# Tuning a minibinder against a winged helix protein

The target was a winged helix DNA-binding domain-containing protein from Enterobacterales, or possibly one domain of it.

Target sequence: MRLSAIQKDVMFVLVDLTERKKINNPIRAMKLLGMLNSIRVTPIAASNFRTSCHTLTKHGLLIGFRDNRSLQLSFTLSETGRRLASQIYKLRTGMEY

Starting minibinder, 92 residues: QTIEEDVAEVVKKAQKLKEGKAPELFEEAIDTESDESDETEENEQFISALDDFVFSVEMLADKYPSEKILELFEGYGLSEKVLSVIRRVLFN

Modelled complex:
């Protein structure tokens, strides 16, 4: 399976939050998009972001959560997703967390 | 762009929710679901449209005060079910 640039960025940000910043809660999709746009030269269109997260979820790399009060989506890495994201993190930063 | 223009674009997405034949499925569509909920193609299309709509309302709330957003939505003659979704996203 090959990951797009957007998909790699999603996984990188999520593993950075979980392992380096010790944030283990699912992350709101809108907040995640904002974080990606802070590290990208060209902002991601909302539709491309939603499609990328859906594909990652279908492939078992993300777990999605819907808040039943606000209806808003949040994401975290699956176990398999954490392992793959760790490889991406090491390649990009040269460090393990 | 203006708040009025941005809200008008999001209203167009609300019409796709109305076109779905499953407005009574709002409760089912908001369940957090794993890969087991492949009941119909229509449910999947409705869930996708709902997700897109909710995300679009969240993006409005990031740019504008939620009360102003709601005032504008209330002027479009949207169903109470759609307005309920909007209020939940904006204020919960």
């Amino acid at each position: 399976m090959r990951l797009s640039a957007i998909q790699k960025d999603v996984m990188f940000v999520l593993v950075d939050l979980t392992e380096r910043k010790k944030i283990n809660n699912p992350i709101r999709a809108m907040k995640l998009l904002g974080m990606l746009n802070s590290i990208r030269v060209t902002p991601i269109a909302a539709s491309n972001f939603r499609t990328s997260c859906h594909t990652l979820t279908k492939h078992g790399l993300l777990i999605g959560f819907r808040d039943n009060r606000s209806l808003q989506l949040s994401f975290t890495l699956s176990e398999t997703g954490r392992r793959l994201a760790s490889q991406i993190y090491k390649l990009r930063t040269g460090m393990e967390y | 762009q203006t708040i009025e223009e941005d809200v008008a674009e999001v209203v167009k997405k609300a019409q796709k929710l109305k076109e779905g034949k499953a407005p009574e499925l709002f409760e089912e569509a908001i369940d957090t679901e794993s890969d087991e909920s492949d009941e119909t193609e229509e449910n999947e299309q409705f869930i996708s449209a709902l997700d897109d709509f909710v995300f679009s309302v969240e993006m409005l709330a990031d740019k504008y005060p939620s009360e102003k957003i709601l005032e504008l939505f209330e002027g479009y003659g949207l169903s109470e079910k759609v307005l309920s979704v909007i209020r939940r996203v904006l204020f919960n």

The target's site joined a helical surface, including Met30, Phe49 and Arg50, to strands and a loop bearing Arg66, Arg69, Leu71 and Gln72. The binder met it with helices 3 and 5. All structures were predicted, and effects on binding were read from computed interface scores rather than measured. Substituted residues always belonged to the binder, whose starting sequence was the first working design.

## Round 1

Proline went in place of Asp31, which had no consistent target contact, and methionine in place of Val54, which rested against target Leu71 and Gln72. The predicted effect was strongly negative, and no reliable complex emerged. Proline may have disrupted helix 2, or methionine crowded the interface.

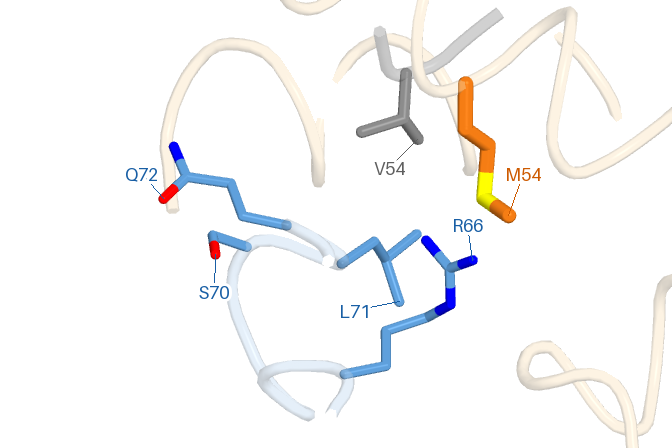
Methionine (orange) in place of Val54 (gray), with target Arg66, Ser70, Leu71 and Gln72 (blue). Dashes in these pictures mark polar contacts in a single prediction; the description keeps to bonds found in a majority of the models.

## Round 2

Valine took the place of Phe55, which touched target Ala29, Met30, Leu33, Phe49 and Arg50, and tyrosine that of Glu58, which touched Met30 and Gln72. Far inferior by the score, the variant could not be placed with confidence. Losing the broad aromatic contact was a plausible cause, though tyrosine may have contributed.

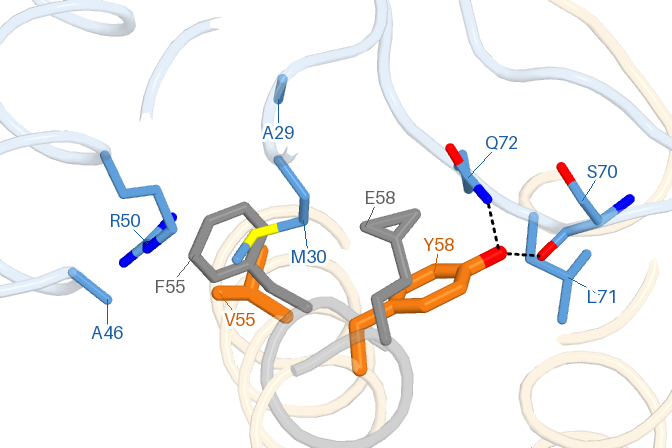
Valine in place of Phe55 and tyrosine in place of Glu58, near target Met30, Arg50 and Gln72.

## Round 3

Leucine went in place of Ile30, which lacked a regular target partner, and asparagine in place of Arg88, which touched target Leu71 and hydrogen-bonded to the backbone of Asn68 and Arg69. The predicted effect was strongly positive, and this became the working design.

Asn88 lay against target Arg69 and Ser70, while Leu30 made no consistent contact. Binder Leu50 reached target Leu71, and binder Val89 traded a hydrogen bond for packing against Ser70 and Gln72. The shorter residue at 88 may have let helix 5 settle better, but neither substitution was tested alone.

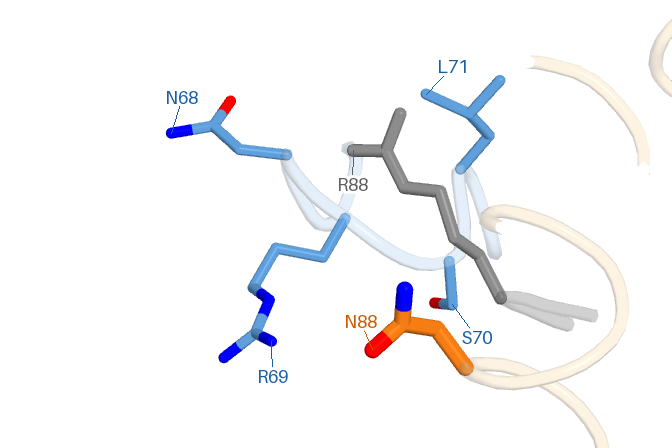
Asparagine in place of Arg88, with target Asn68, Arg69, Ser70 and Leu71.

## Round 4

This round put aspartate in place of Ile47, which grazed target Arg66, and threonine in place of Glu58, which packed against target Met30 and Gln72 and hydrogen-bonded to the latter. The result was far inferior by the score. Asp47 still grazed Arg66, and Thr58 kept the hydrogen bond but lost the packing with Gln72. Shorter reach or a less stable helix 3 could have been responsible.

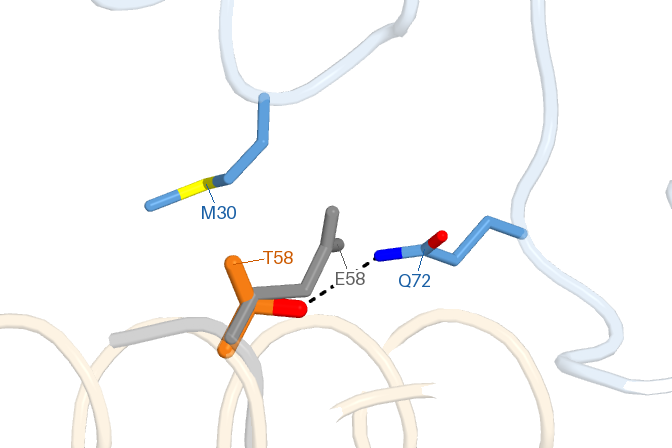
Threonine in place of Glu58, with target Met30 and Gln72.

## Round 5

Methionine was tried in place of Phe26, which leaned on target Leu71. The predicted effect was neutral, so phenylalanine stayed. Met26 touched both Leu71 and Arg66, suggesting that another hydrophobic side chain could serve here.

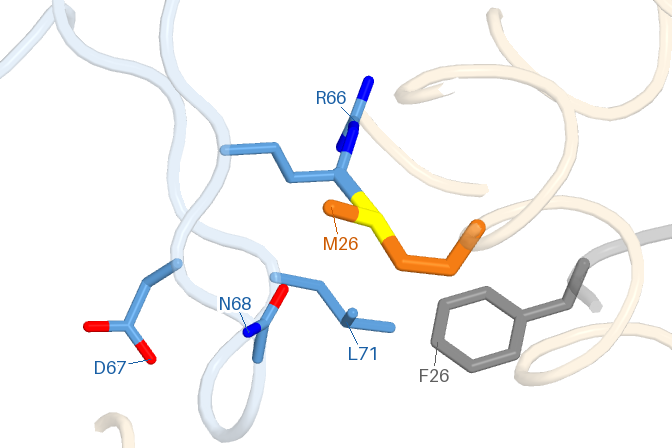
Methionine in place of Phe26, near target Arg66 and Leu71, with the old binder overlaid on the new pose.

## Round 6

Tyrosine went in place of Phe26, beside target Leu71, and glycine in place of Asp51, which salt-bridged target Arg66, hydrogen-bonded to His54 and touched Leu73. A strongly negative predicted effect followed, with no dependable binding pose. Glycine removed the charge and probably loosened the helix, although tyrosine's share remained unknown.

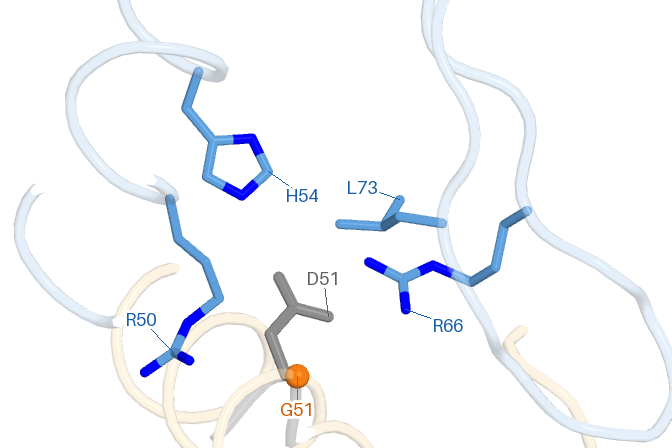
Glycine in place of Asp51, overlaid on the earlier pose, with target Arg50, His54, Arg66 and Leu73.

## Round 7

Leucine took the place of Ser34, a loop residue without lasting target contact. Superior by the score, the variant became the working design. Leu34 found no partner either, but binder Glu36 gained a salt bridge to target Arg66, and binder Thr32 met Asn68. The benefit seemed indirect, perhaps from a repositioned loop.

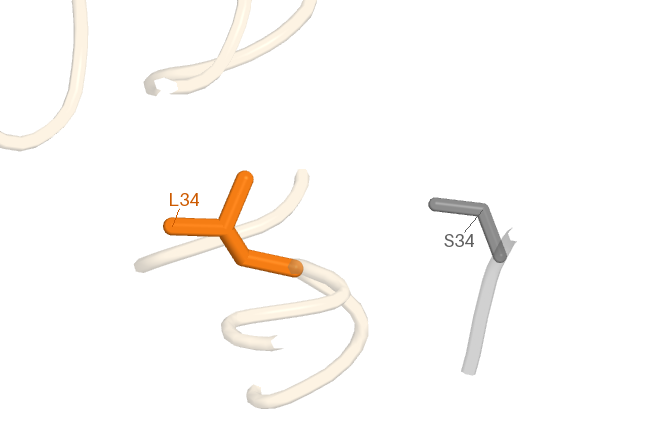
Leucine in place of Ser34, with the old binder overlaid on the new pose and no target residue nearby.

## Round 8

Aspartate went in place of Ser48, which by then had no consistent target contact. The score was essentially unchanged, and serine was kept. Asp48 formed a salt bridge with target Arg50, while binder Leu50 lost touch with Leu71, possibly cancelling any gain.

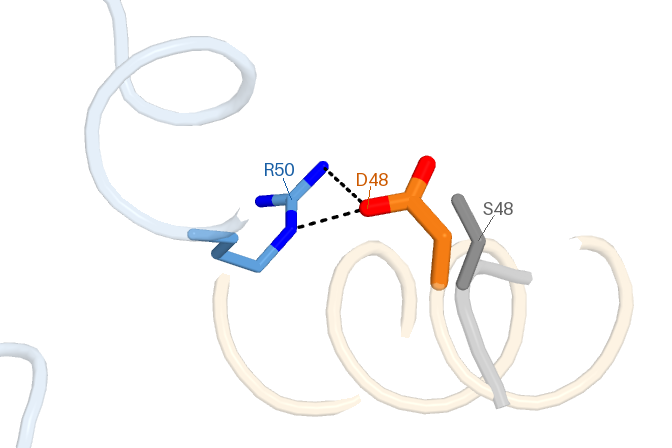
Aspartate in place of Ser48, with target Arg50.

## Round 9

Phenylalanine was put in place of Ala22, away from the interface in helix 2. The predicted effect was negligible, and alanine remained. The ring also made no regular target contact, which probably explained the indifference.

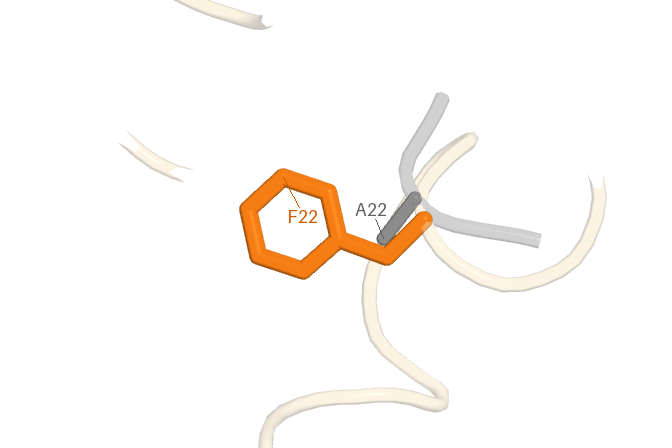
Phenylalanine in place of Ala22, with no target residue nearby.

## Round 10

Glycine went in place of Thr32, a loop residue against target Asn68, and glutamine in place of Asp62, which brushed target Met30. The predicted effect was positive, and both entered the working design. Each new residue only skimmed the same neighbour, and binder Asp51 lost a contact with target Arg50, so the contacts did not explain the gain.

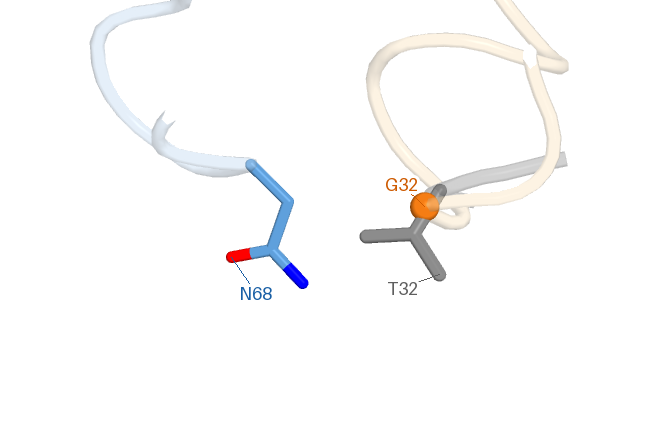
Glycine in place of Thr32, with target Asn68.

## Round 11

Isoleucine took the place of binder Ala29, which touched target Leu71, and glutamate that of Ser84, which grazed target Arg69. The variant was about level by the score and was set aside. Ile29 kept Leu71 and reached Arg66 as binder Leu50 left it, perhaps an even exchange. Glu84 had no steady partner.

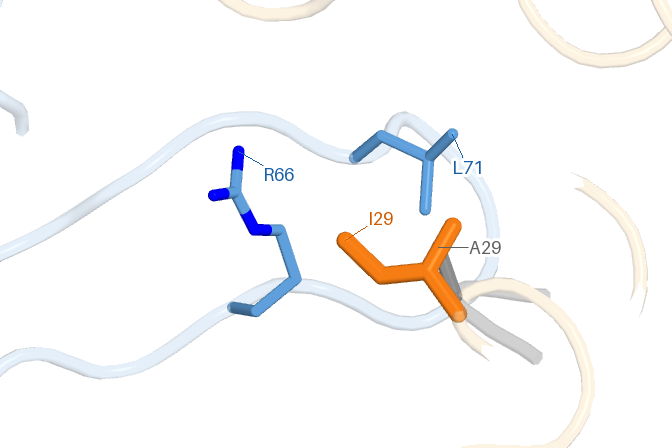
Isoleucine in place of binder Ala29, with target Arg66 and Leu71.

## Round 12

Proline was tried in place of Gly32, in faint contact with target Asn68. This proved inferior by the score. Pro32 lost that contact, and the salt bridge from binder Glu36 to target Arg66 disappeared along with some nearby packing. Proline's rigid backbone may have forced a less suitable loop shape.

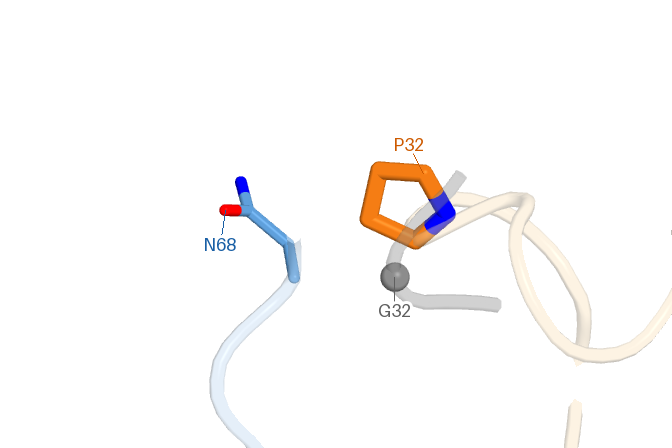
Proline in place of Gly32, with target Asn68.

## Round 13

Asparagine went in place of binder Ala29, against target Leu71, and tryptophan in place of Glu58, the partner of target Met30 and Gln72. The predicted effect was sharply negative. Trp58 retained only Met30, and binder positions 26, 29 and 30 all lost Leu71. Polarity in a hydrophobic patch and bulk at 58 were both plausible causes.

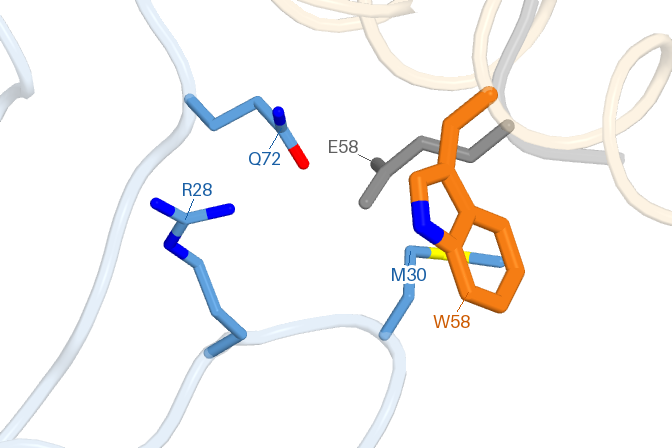
Tryptophan in place of Glu58, with target Arg28, Met30 and Gln72.

## Round 14

The sole substitution was phenylalanine in place of Glu58, which touched target Met30 and hydrogen-bonded to Gln72. By the score, it was inferior. Phe58 kept Met30, but both it and binder Val89 lost Gln72. The ring could not replace the hydrogen bond, suggesting that glutamate's polar tip mattered.

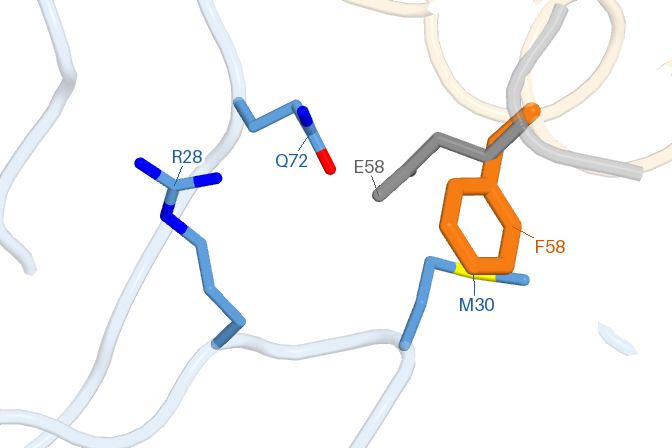
Phenylalanine in place of Glu58, with target Arg28, Met30 and Gln72.

## Round 15

Phenylalanine went in place of Leu50, which nestled against target Arg66 and Leu71. The predicted effect was large and negative. Phe50 held only Leu71, which lost its contacts with binder Phe26, Ala29 and Leu30. The larger ring probably wedged helix 2 away.

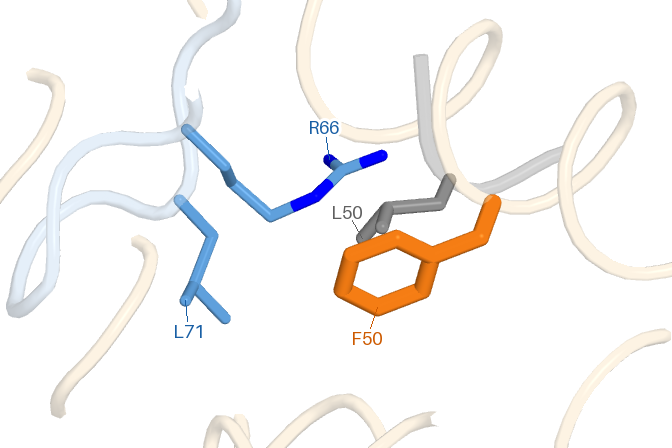
Phenylalanine in place of Leu50, with target Arg66 and Leu71.

## Round 16

Methionine took the place of Val54, against target Leu71 and Gln72, and leucine that of Phe55, which spanned target Ala29, Met30, Ala46, Phe49 and Arg50. The pair was far inferior by the score. Met54 kept only Leu71, Leu55 kept only Met30 and Ala46, and helix 2 lost Leu71. One site may have been overfilled and the other underfilled.

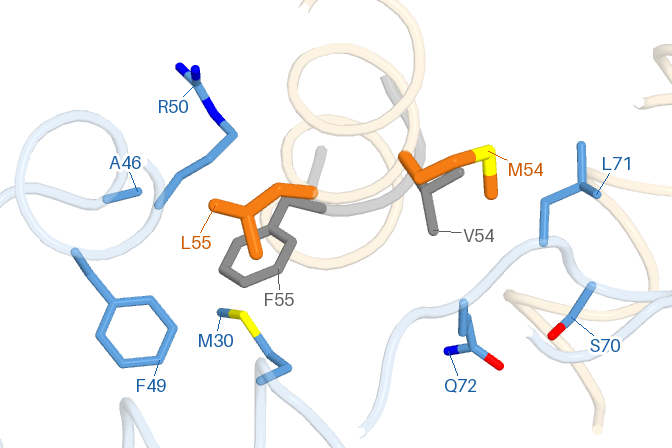
Leucine in place of Phe55 and methionine in place of Val54, near target Met30, Ala46, Leu71 and Gln72.

## Round 17

Serine went in place of Asp51 and proline in place of Asp52, which had salt bridges to target Arg66 and Arg50 respectively. The predicted effect was strongly negative, leaving no trustworthy pose. Lost charge pairing and a proline within helix 3 could each have contributed.

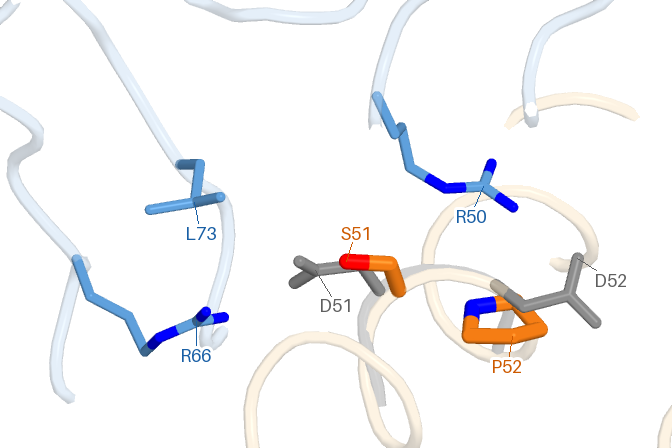
Serine and proline in place of Asp51 and Asp52, overlaid on the earlier pose, with target Arg50, Arg66 and Leu73.

## Round 18

Leucine was put in place of Phe55, on the target's helical surface, and glutamate in place of Val89, against target Ser70 and Gln72. The variant came out far inferior by the score. Glu89 gained a salt bridge to target Arg28 and a hydrogen bond to Gln72, while Leu55 again reached only Met30 and Ala46. The polar gains may not have covered the lost packing.

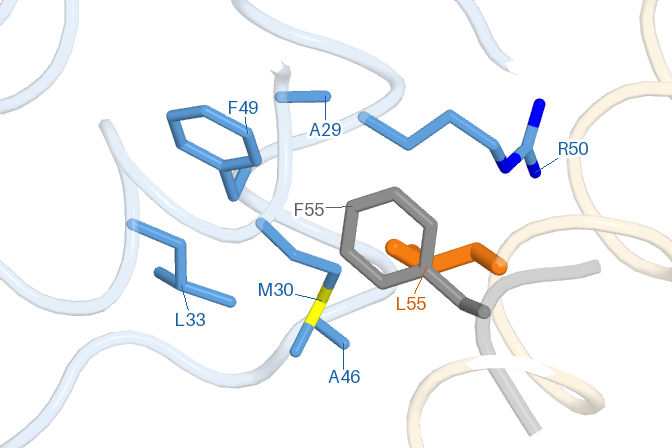
Leucine in place of Phe55, near target Ala29, Met30, Ala46, Phe49 and Arg50.

## The best design

The design from round 10 was the best overall, far superior to the start by the score. It carried Leu30, Gly32, Leu34, Gln62 and Asn88, and its interface was confidently predicted.

Final sequence: QTIEEDVAEVVKKAQKLKEGKAPELFEEALDGELDESDETEENEQFISALDDFVFSVEMLAQKYPSEKILELFEGYGLSEKVLSVIRNVLFN

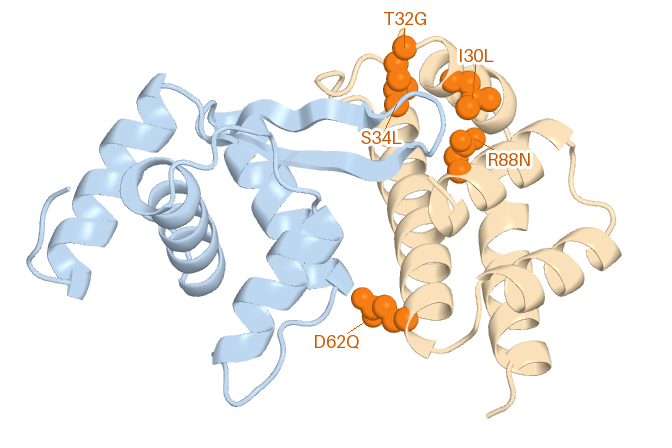
The final complex, with the target pale blue, the binder pale orange and side chains changed from the start as orange spheres.

## What this target wanted

The predictions favored an aromatic ring at binder position 55, spread over the target's helical surface, and modest aliphatic residues at 50 and 54. These shared target Leu71 with binder Phe26, Ala29, Leu30 and Val85. Methionine at 26 and isoleucine at 29 were tolerated.

Acidic binder residues matched the target's positive charges: Glu36 and Asp51 paired with Arg66, Asp52 with Arg50, and Glu39 and Glu44 with Lys58. Binder Glu58 supplied both reach and polarity toward target Gln72. The preferred designs also had compact Asn88 and Val89 beside target Ser70, and a loop bearing Gly32 and Leu34.

The predictions disfavored phenylalanine at 50 or 58 and proline at 32. With less certainty, because those substitutions came in pairs, they also argued against shrinking Phe55, enlarging Val54, removing Asp51 or Asp52, or putting proline in a helix. An added salt bridge was no guarantee of better predicted binding, and every variant that drew helix 2 off target Leu71 fared much worse.